A binder for this site has to cover a largely nonpolar surface spread over several helices while accommodating the charged and polar side chains among them. The target is a flagellar basal-body/hook protein C-terminal domain-containing protein from Gammaproteobacteria, and the design is a helical minibinder of 70 residues.

Target sequence: MALSEIKAIAAQGLDYQRVLLEAAGLNIANANKTVKPGQSVPLYHVSAQNQTFAEMVSGQDSEPQVIAEVASLKSSYSPSDPTADSHGLVWRPDIDTTQQLIDVTRANRAYEANLRIYNAASSMGKSILQLGNN

Starting binder: VSRSSHIPGVSERERREIFRHFRRKAREYSGGDPRAAARVLAAYESVWDRIADQEDARLRRLLLRKFLEA

Structure prediction before any mutation:
Amino acid sequence: MALSEIKAIAAQGLDYQRVLLEAAGLNIANANKTVKPGQSVPLYHVSAQNQTFAEMVSGQDSEPQVIAEVASLKSSYSPSDPTADSHGLVWRPDIDTTQQLIDVTRANRAYEANLRIYNAASSMGKSILQLGNN
Amino acid sequence: VSRSSHIPGVSERERREIFRHFRRKAREYSGGDPRAAARVLAAYESVWDRIADQEDARLRRLLLRKFLEA
């Protein structure tokens, strides 16, 4: 049934956007952590990041997941900070929180758009079934 | 006044032809009952409008293609 395919495509979009929101939230939460020598902070993203459109439509071999890589670091001169190194530098992950918030906003809008498609297709299917059609 | 949303890549002539088809399908599902046909047509309009709201053009085209195959 074509309505079930529409719902399946929308549901895949819901799941992808949910995982994207989780990754962005973790990155925002990590943005102000300080890093000591020999330590690292993760940068999170979604596992299905290089999928073609055809692969997205046909589904994934596995559910999208939050995955981690080692974040690049940036420094700032703050000698009075208790976490400053011997040169007065404080090290933090190079996370652009403004970009993460933009991505959250986009993911929320995409999530809601997919939810509306899913609900509209479901309601249409219910209306047709109430009429006793095949 | 309720009107179906524009979908990029679908001309006004094409949209009229598609909605003529939707009205025919709604009547078939409803056994000719005009109130039931109106409810089914409103459901077609709702799905159409939600597809039109998609910002991703590739996703929008795929959803539309699947919808019209119904």

All structures and outcomes here are computed rather than measured, so real binding may differ. Each candidate is compared with the baseline, the best design so far. Swaps are always in the binder, and target residues are marked as such.

## Candidate 1: position 29

Tyr29 to Leu is predicted to weaken binding. In helix 1, the tyrosine rests against target Ile128 and Asn133, with a backbone hydrogen bond to the latter. The leucine variant cannot be placed reliably, leaving the cause unclear, and Tyr29 stays.

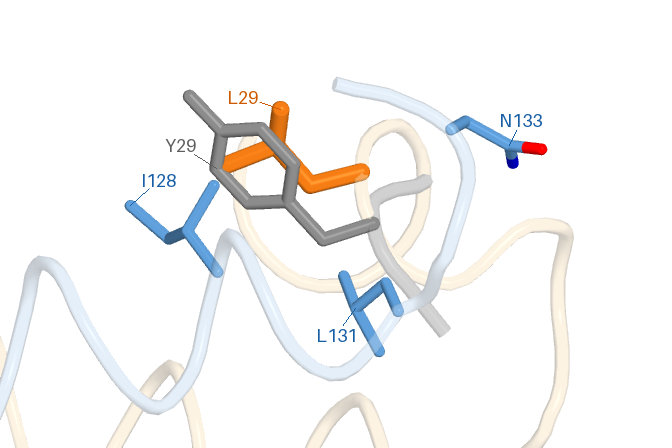
Tyr29 to Leu, with the old side chain gray, the new one orange, and target Ile128, Leu131 and Asn133 blue. Throughout, dashed lines are the polar contacts of just the one model drawn; the text follows the consensus of the predictions, so the two can differ.

## Candidate 2: positions 50 and 53

With Arg50 to Ala and Asp53 to Thr, both in helix 2, the modelled interface improves greatly. Ala50 keeps the arginine's contacts with target Arg116 and Ile117. Thr53 grazes target Ala113 and Arg116, whereas the aspartate has no lasting partner. Binder Gln54 leaves target Ala113 and Ile117 to hydrogen-bond with target Asn114, and binder Leu63 reaches target Ile117.

Removing a bulky positive side chain beside a target arginine plausibly helps, but neither swap can be credited alone. Both enter the baseline.

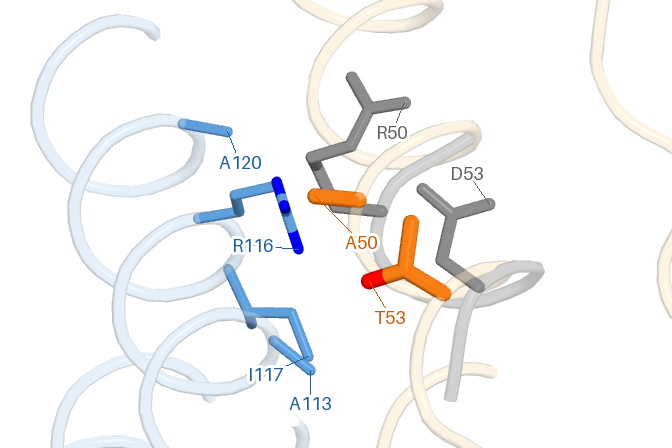
Arg50 to Ala and Asp53 to Thr, near target Ala113, Arg116, Ile117 and Ala120.

## Candidate 3: position 55

Glu55 to Gln is expected to hurt. This loop glutamate forms a salt bridge with target Arg109, while glutamine, similar in size but neutral, finds no stable contact. The charge appears to matter, and Glu55 stays.

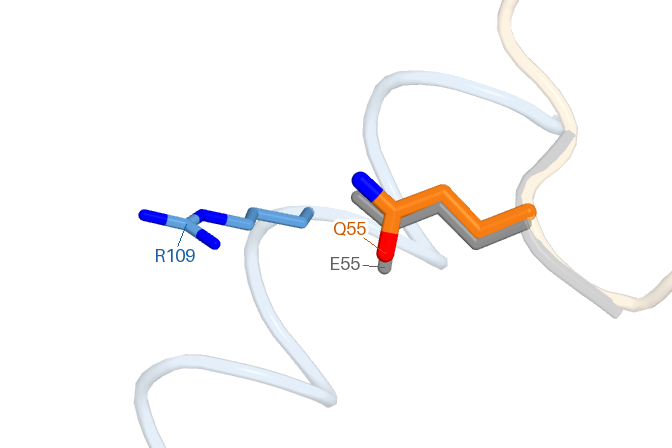
Glu55 to Gln beside target Arg109.

## Candidate 4: positions 55 and 62

Combining Glu55 to Gln with Leu62 to Ile is predicted to weaken binding sharply. The salt bridge disappears again. In helix 3, position 62 trades target Ile9, Phe53 and Val57 for target Ala54, and neighboring Leu63 loses target Ile117. Since the setback exceeds that of Gln55 alone, isoleucine probably adds a cost in this setting. Neither swap is kept.

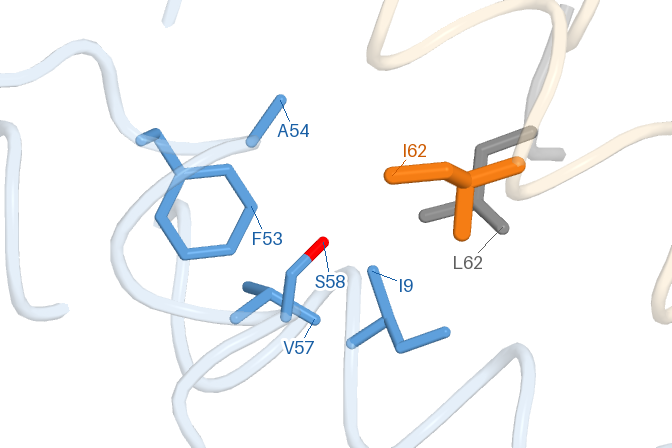
Leu62 to Ile among target Ile9, Phe53, Ala54 and Val57.

## Candidate 5: position 50

The swap Ala50 to Tyr makes the modelled interface deteriorate severely. Alanine's methyl group sits against target Arg116 and Ile117, where a phenol ring may lack room, although no dependable complex emerges to confirm this. The baseline keeps alanine.

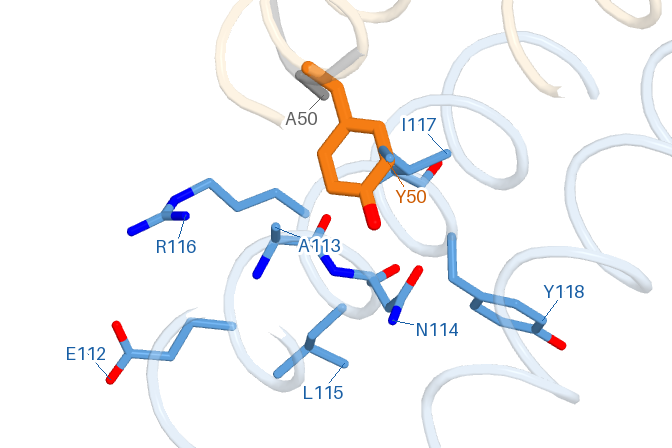
Ala50 to Tyr, laid onto the earlier design's pose, near target Ala113, Arg116 and Ile117.

## Candidate 6: position 47

Val47 to Trp is expected to hurt badly. From helix 2, valine nestles against target Ala120 and Met124. The tryptophan variant's placement is uncertain, so crowding by the much larger indole is only a plausible explanation. Val47 remains.

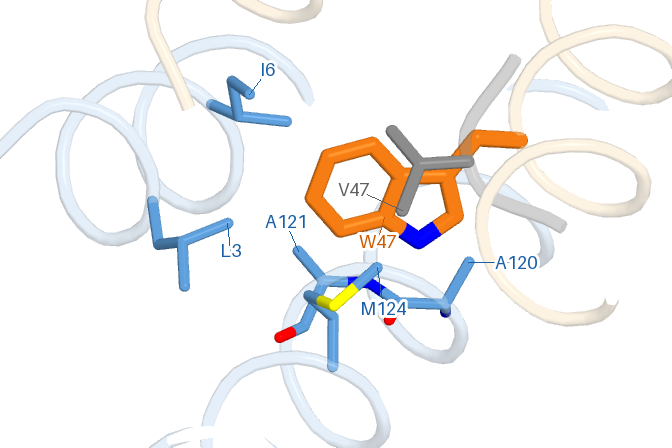
Val47 to Trp near target Ile6, Ala120 and Met124.

## Candidate 7: position 62

Leu62 to Val leaves predicted binding about the same. Valine retains target Phe53 but gives up target Ile9 and Val57, and binder Leu63 loses target Ile117. Valine branches near the backbone as isoleucine does, so neither that shape nor these losses readily explain candidate 4. The baseline retains leucine.

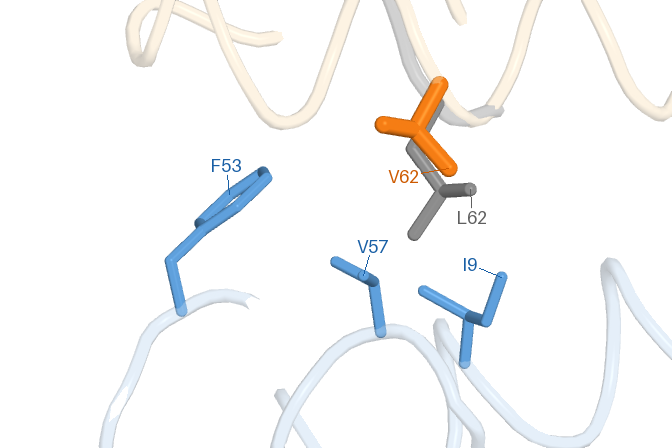
Leu62 to Val with target Ile9, Phe53 and Val57.

## Candidate 8: positions 36 and 63

When Ala36 to Val accompanies Leu63 to Ile, the modelled interface deteriorates. Val36, in helix 2, turns a glancing contact with target Leu131 into fuller packing, and binder Tyr29 also reaches that residue. Ile63, in helix 3, keeps the leucine's partners, target Ile6, Ile9 and Ile117. These contacts neither explain the decline nor single out a swap, and both are dropped.

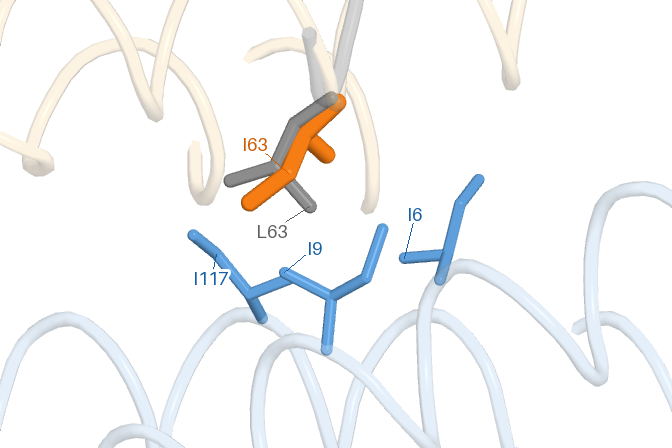
Leu63 to Ile with target Ile6, Ile9 and Ile117.

## Candidate 9: position 50

Ala50 to Phe is predicted to weaken binding greatly. Alanine's fit against target Arg116 and Ile117 gives way to an unreliable bound arrangement. Phenylalanine lacks tyrosine's hydroxyl yet fares similarly, which points toward ring bulk as the problem. Ala50 stays.

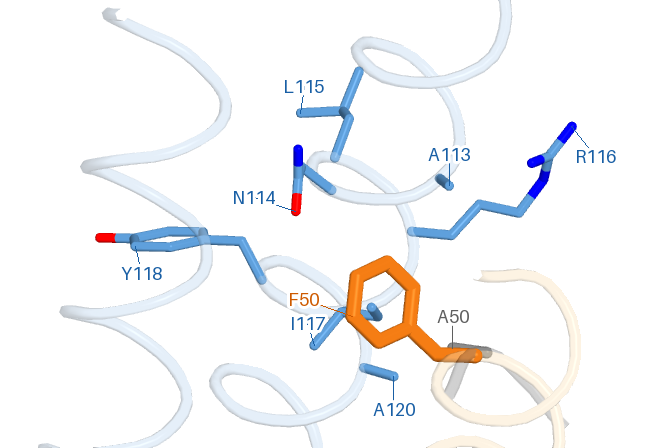
Ala50 to Phe, superimposed on the earlier design's pose, near target Arg116, Ile117 and Ala120.

## Candidate 10: position 43

Ala43 to Ser, in helix 2, is expected to make little difference. Either side chain lies against target Met124, so this contact seems to tolerate a small hydroxyl without benefiting from it. The baseline is unchanged.

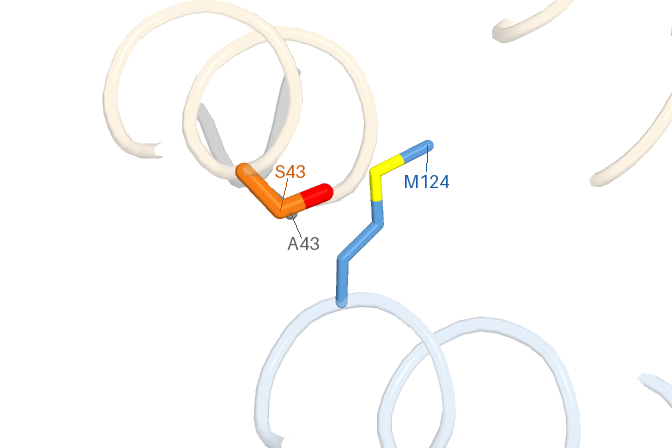
Ala43 to Ser beside target Met124.

## Candidate 11: position 59

Leu59 to Ile is predicted to strengthen binding. In helix 3, leucine only brushes target Ile9, Met56 and Asn114, whereas isoleucine settles against that methionine. The two side chains are isomers, so the gain probably reflects a better-matched shape. Ile59 joins the baseline.

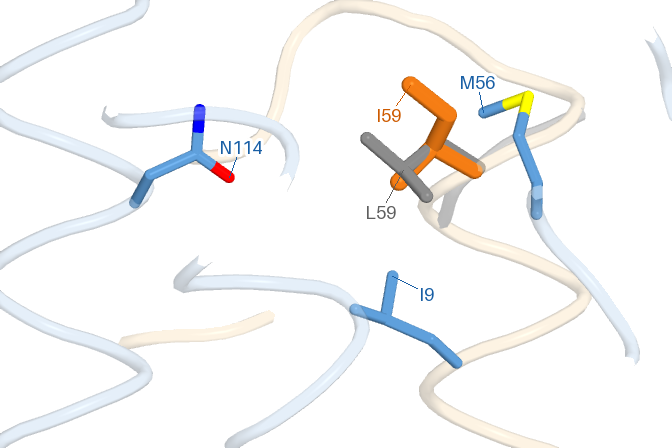
Leu59 to Ile near target Ile9, Met56 and Asn114.

## Candidate 12: position 54

With Gln54 to Phe, the modelled interface deteriorates sharply. The loop glutamine's hydrogen bond to target Asn114 is replaced by ring packing against target Ala113, Asn114 and Ile117, and binder Arg58 picks up target Phe53. The extra packing apparently cannot compensate, perhaps because the ring covers a polar amide without offering it a hydrogen bond. Gln54 is retained.

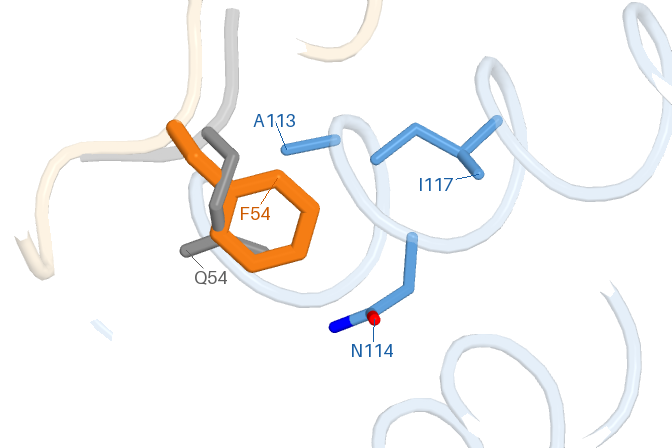
Gln54 to Phe with target Ala113, Asn114 and Ile117.

## Candidate 13: position 67

Phe67 to Leu, in helix 3, is expected to help. Both side chains contact target Ile6 and Met124. Elsewhere, binder Lys66 gains target Ile6 and binder Ala70 gains target Leu3, though binder Val40 loses target Leu131. The smaller leucine may let the end of the helix sit closer, and it is carried forward.

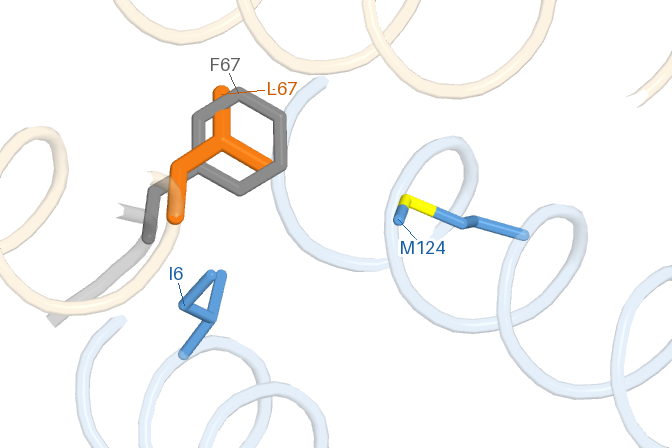
Phe67 to Leu beside target Ile6 and Met124.

## Candidate 14: positions 44 and 53

Together, Tyr44 to Gly and Thr53 to Glu are predicted to weaken binding severely. Glu53 replaces threonine's light contacts with a salt bridge to target Arg116, but Gly44 keeps little of the tyrosine's contact with target Met124. Lost packing and glycine's tendency to loosen helices could outweigh the new charge pair, although the swaps are not tested separately. Neither is adopted.

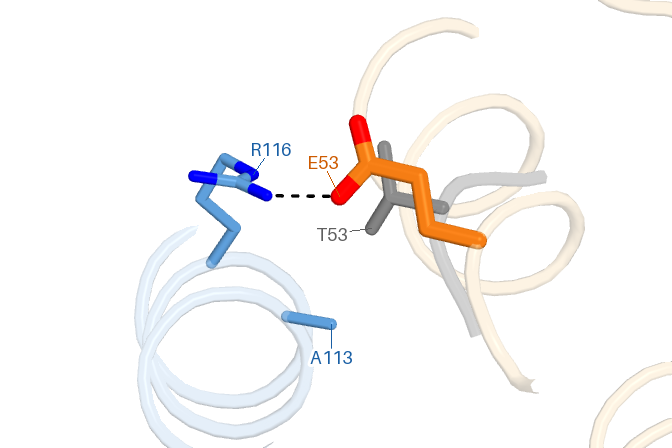
Thr53 to Glu near target Ala113 and Arg116.

## Candidate 15: position 50

Ala50 to Leu is expected to hurt a great deal. Leucine still meets target Arg116 and Ile117, and binder Gln54 and Ile59 gain some packing. However, Val47 parts from target Met124, Gln54 loses its hydrogen bond and Glu55 its salt bridge. Extra bulk seems to shift the binder even without a ring, and Ala50 remains.

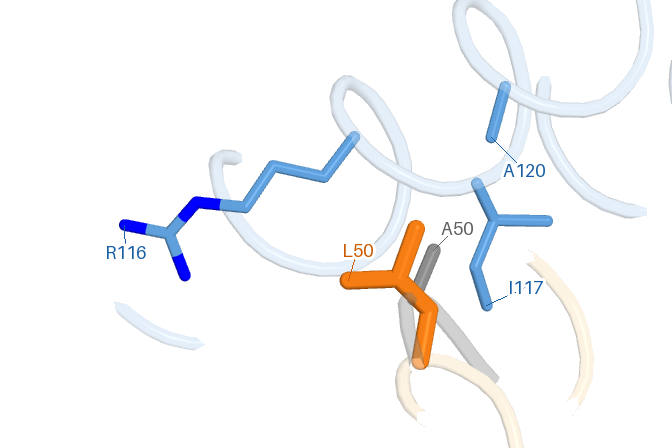
Ala50 to Leu with target Arg116, Ile117 and Ala120.

## Candidate 16: position 29

After Tyr29 to Val, the modelled interface holds roughly steady. The tyrosine in this baseline leans on target Ile128, while valine contacts target Leu131. A ring seems dispensable here, though the contacts do not explain why leucine fares worse in the starting design. The baseline keeps Tyr29.

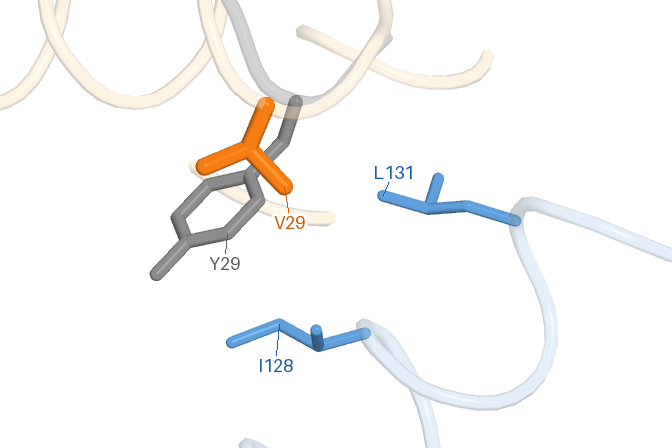
Tyr29 to Val near target Ile128 and Leu131.

## The resulting design

Candidate 13 is the best overall and is predicted to bind far better than the start. It carries Arg50 to Ala, Asp53 to Thr, Leu59 to Ile and Phe67 to Leu.

Final binder: VSRSSHIPGVSERERREIFRHFRRKAREYSGGDPRAAARVLAAYESVWDAIATQEDARIRRLLLRKLLEA

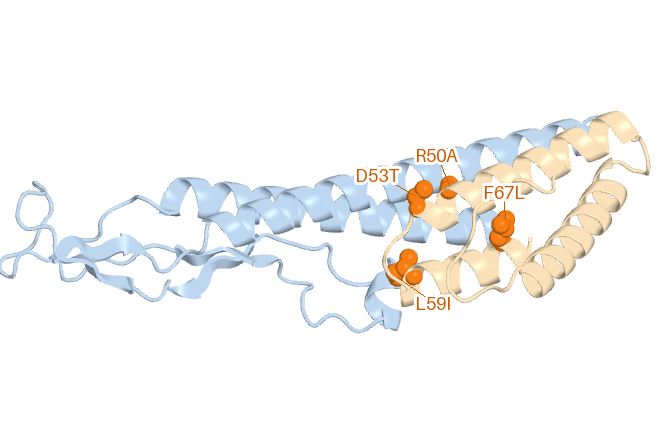
The final complex, with the target pale blue, the binder pale orange and the side chains that differ from the start as orange spheres.

## What this target wants

The predictions favor closely fitted nonpolar side chains on helices 2 and 3. Binder Ala43, Tyr44 and Val47 gather around target Met124, while position 50 does best with a small alanine against target Arg116 and Ile117. On helix 3, medium aliphatic residues suit the surface: Ile59 on target Phe53 and Met56, Leu62 and Leu63 around target Ile9, and Leu67 on target Ile6 and Met124.

In the loop, they favor an amide at 54 for target Asn114 and a negative charge at 55 for target Arg109. Binder Lys66 also pairs with target Glu5, but its contribution is untested.

Serine at 43 and valine at 29 or 62 appear tolerated. The predictions argue against bulky residues at 50, tryptophan at 47, phenylalanine at 54, leucine at 29 and neutralizing Glu55. Glycine at 44 and isoleucine at 62 or 63 also warrant caution, though that evidence comes only from paired swaps.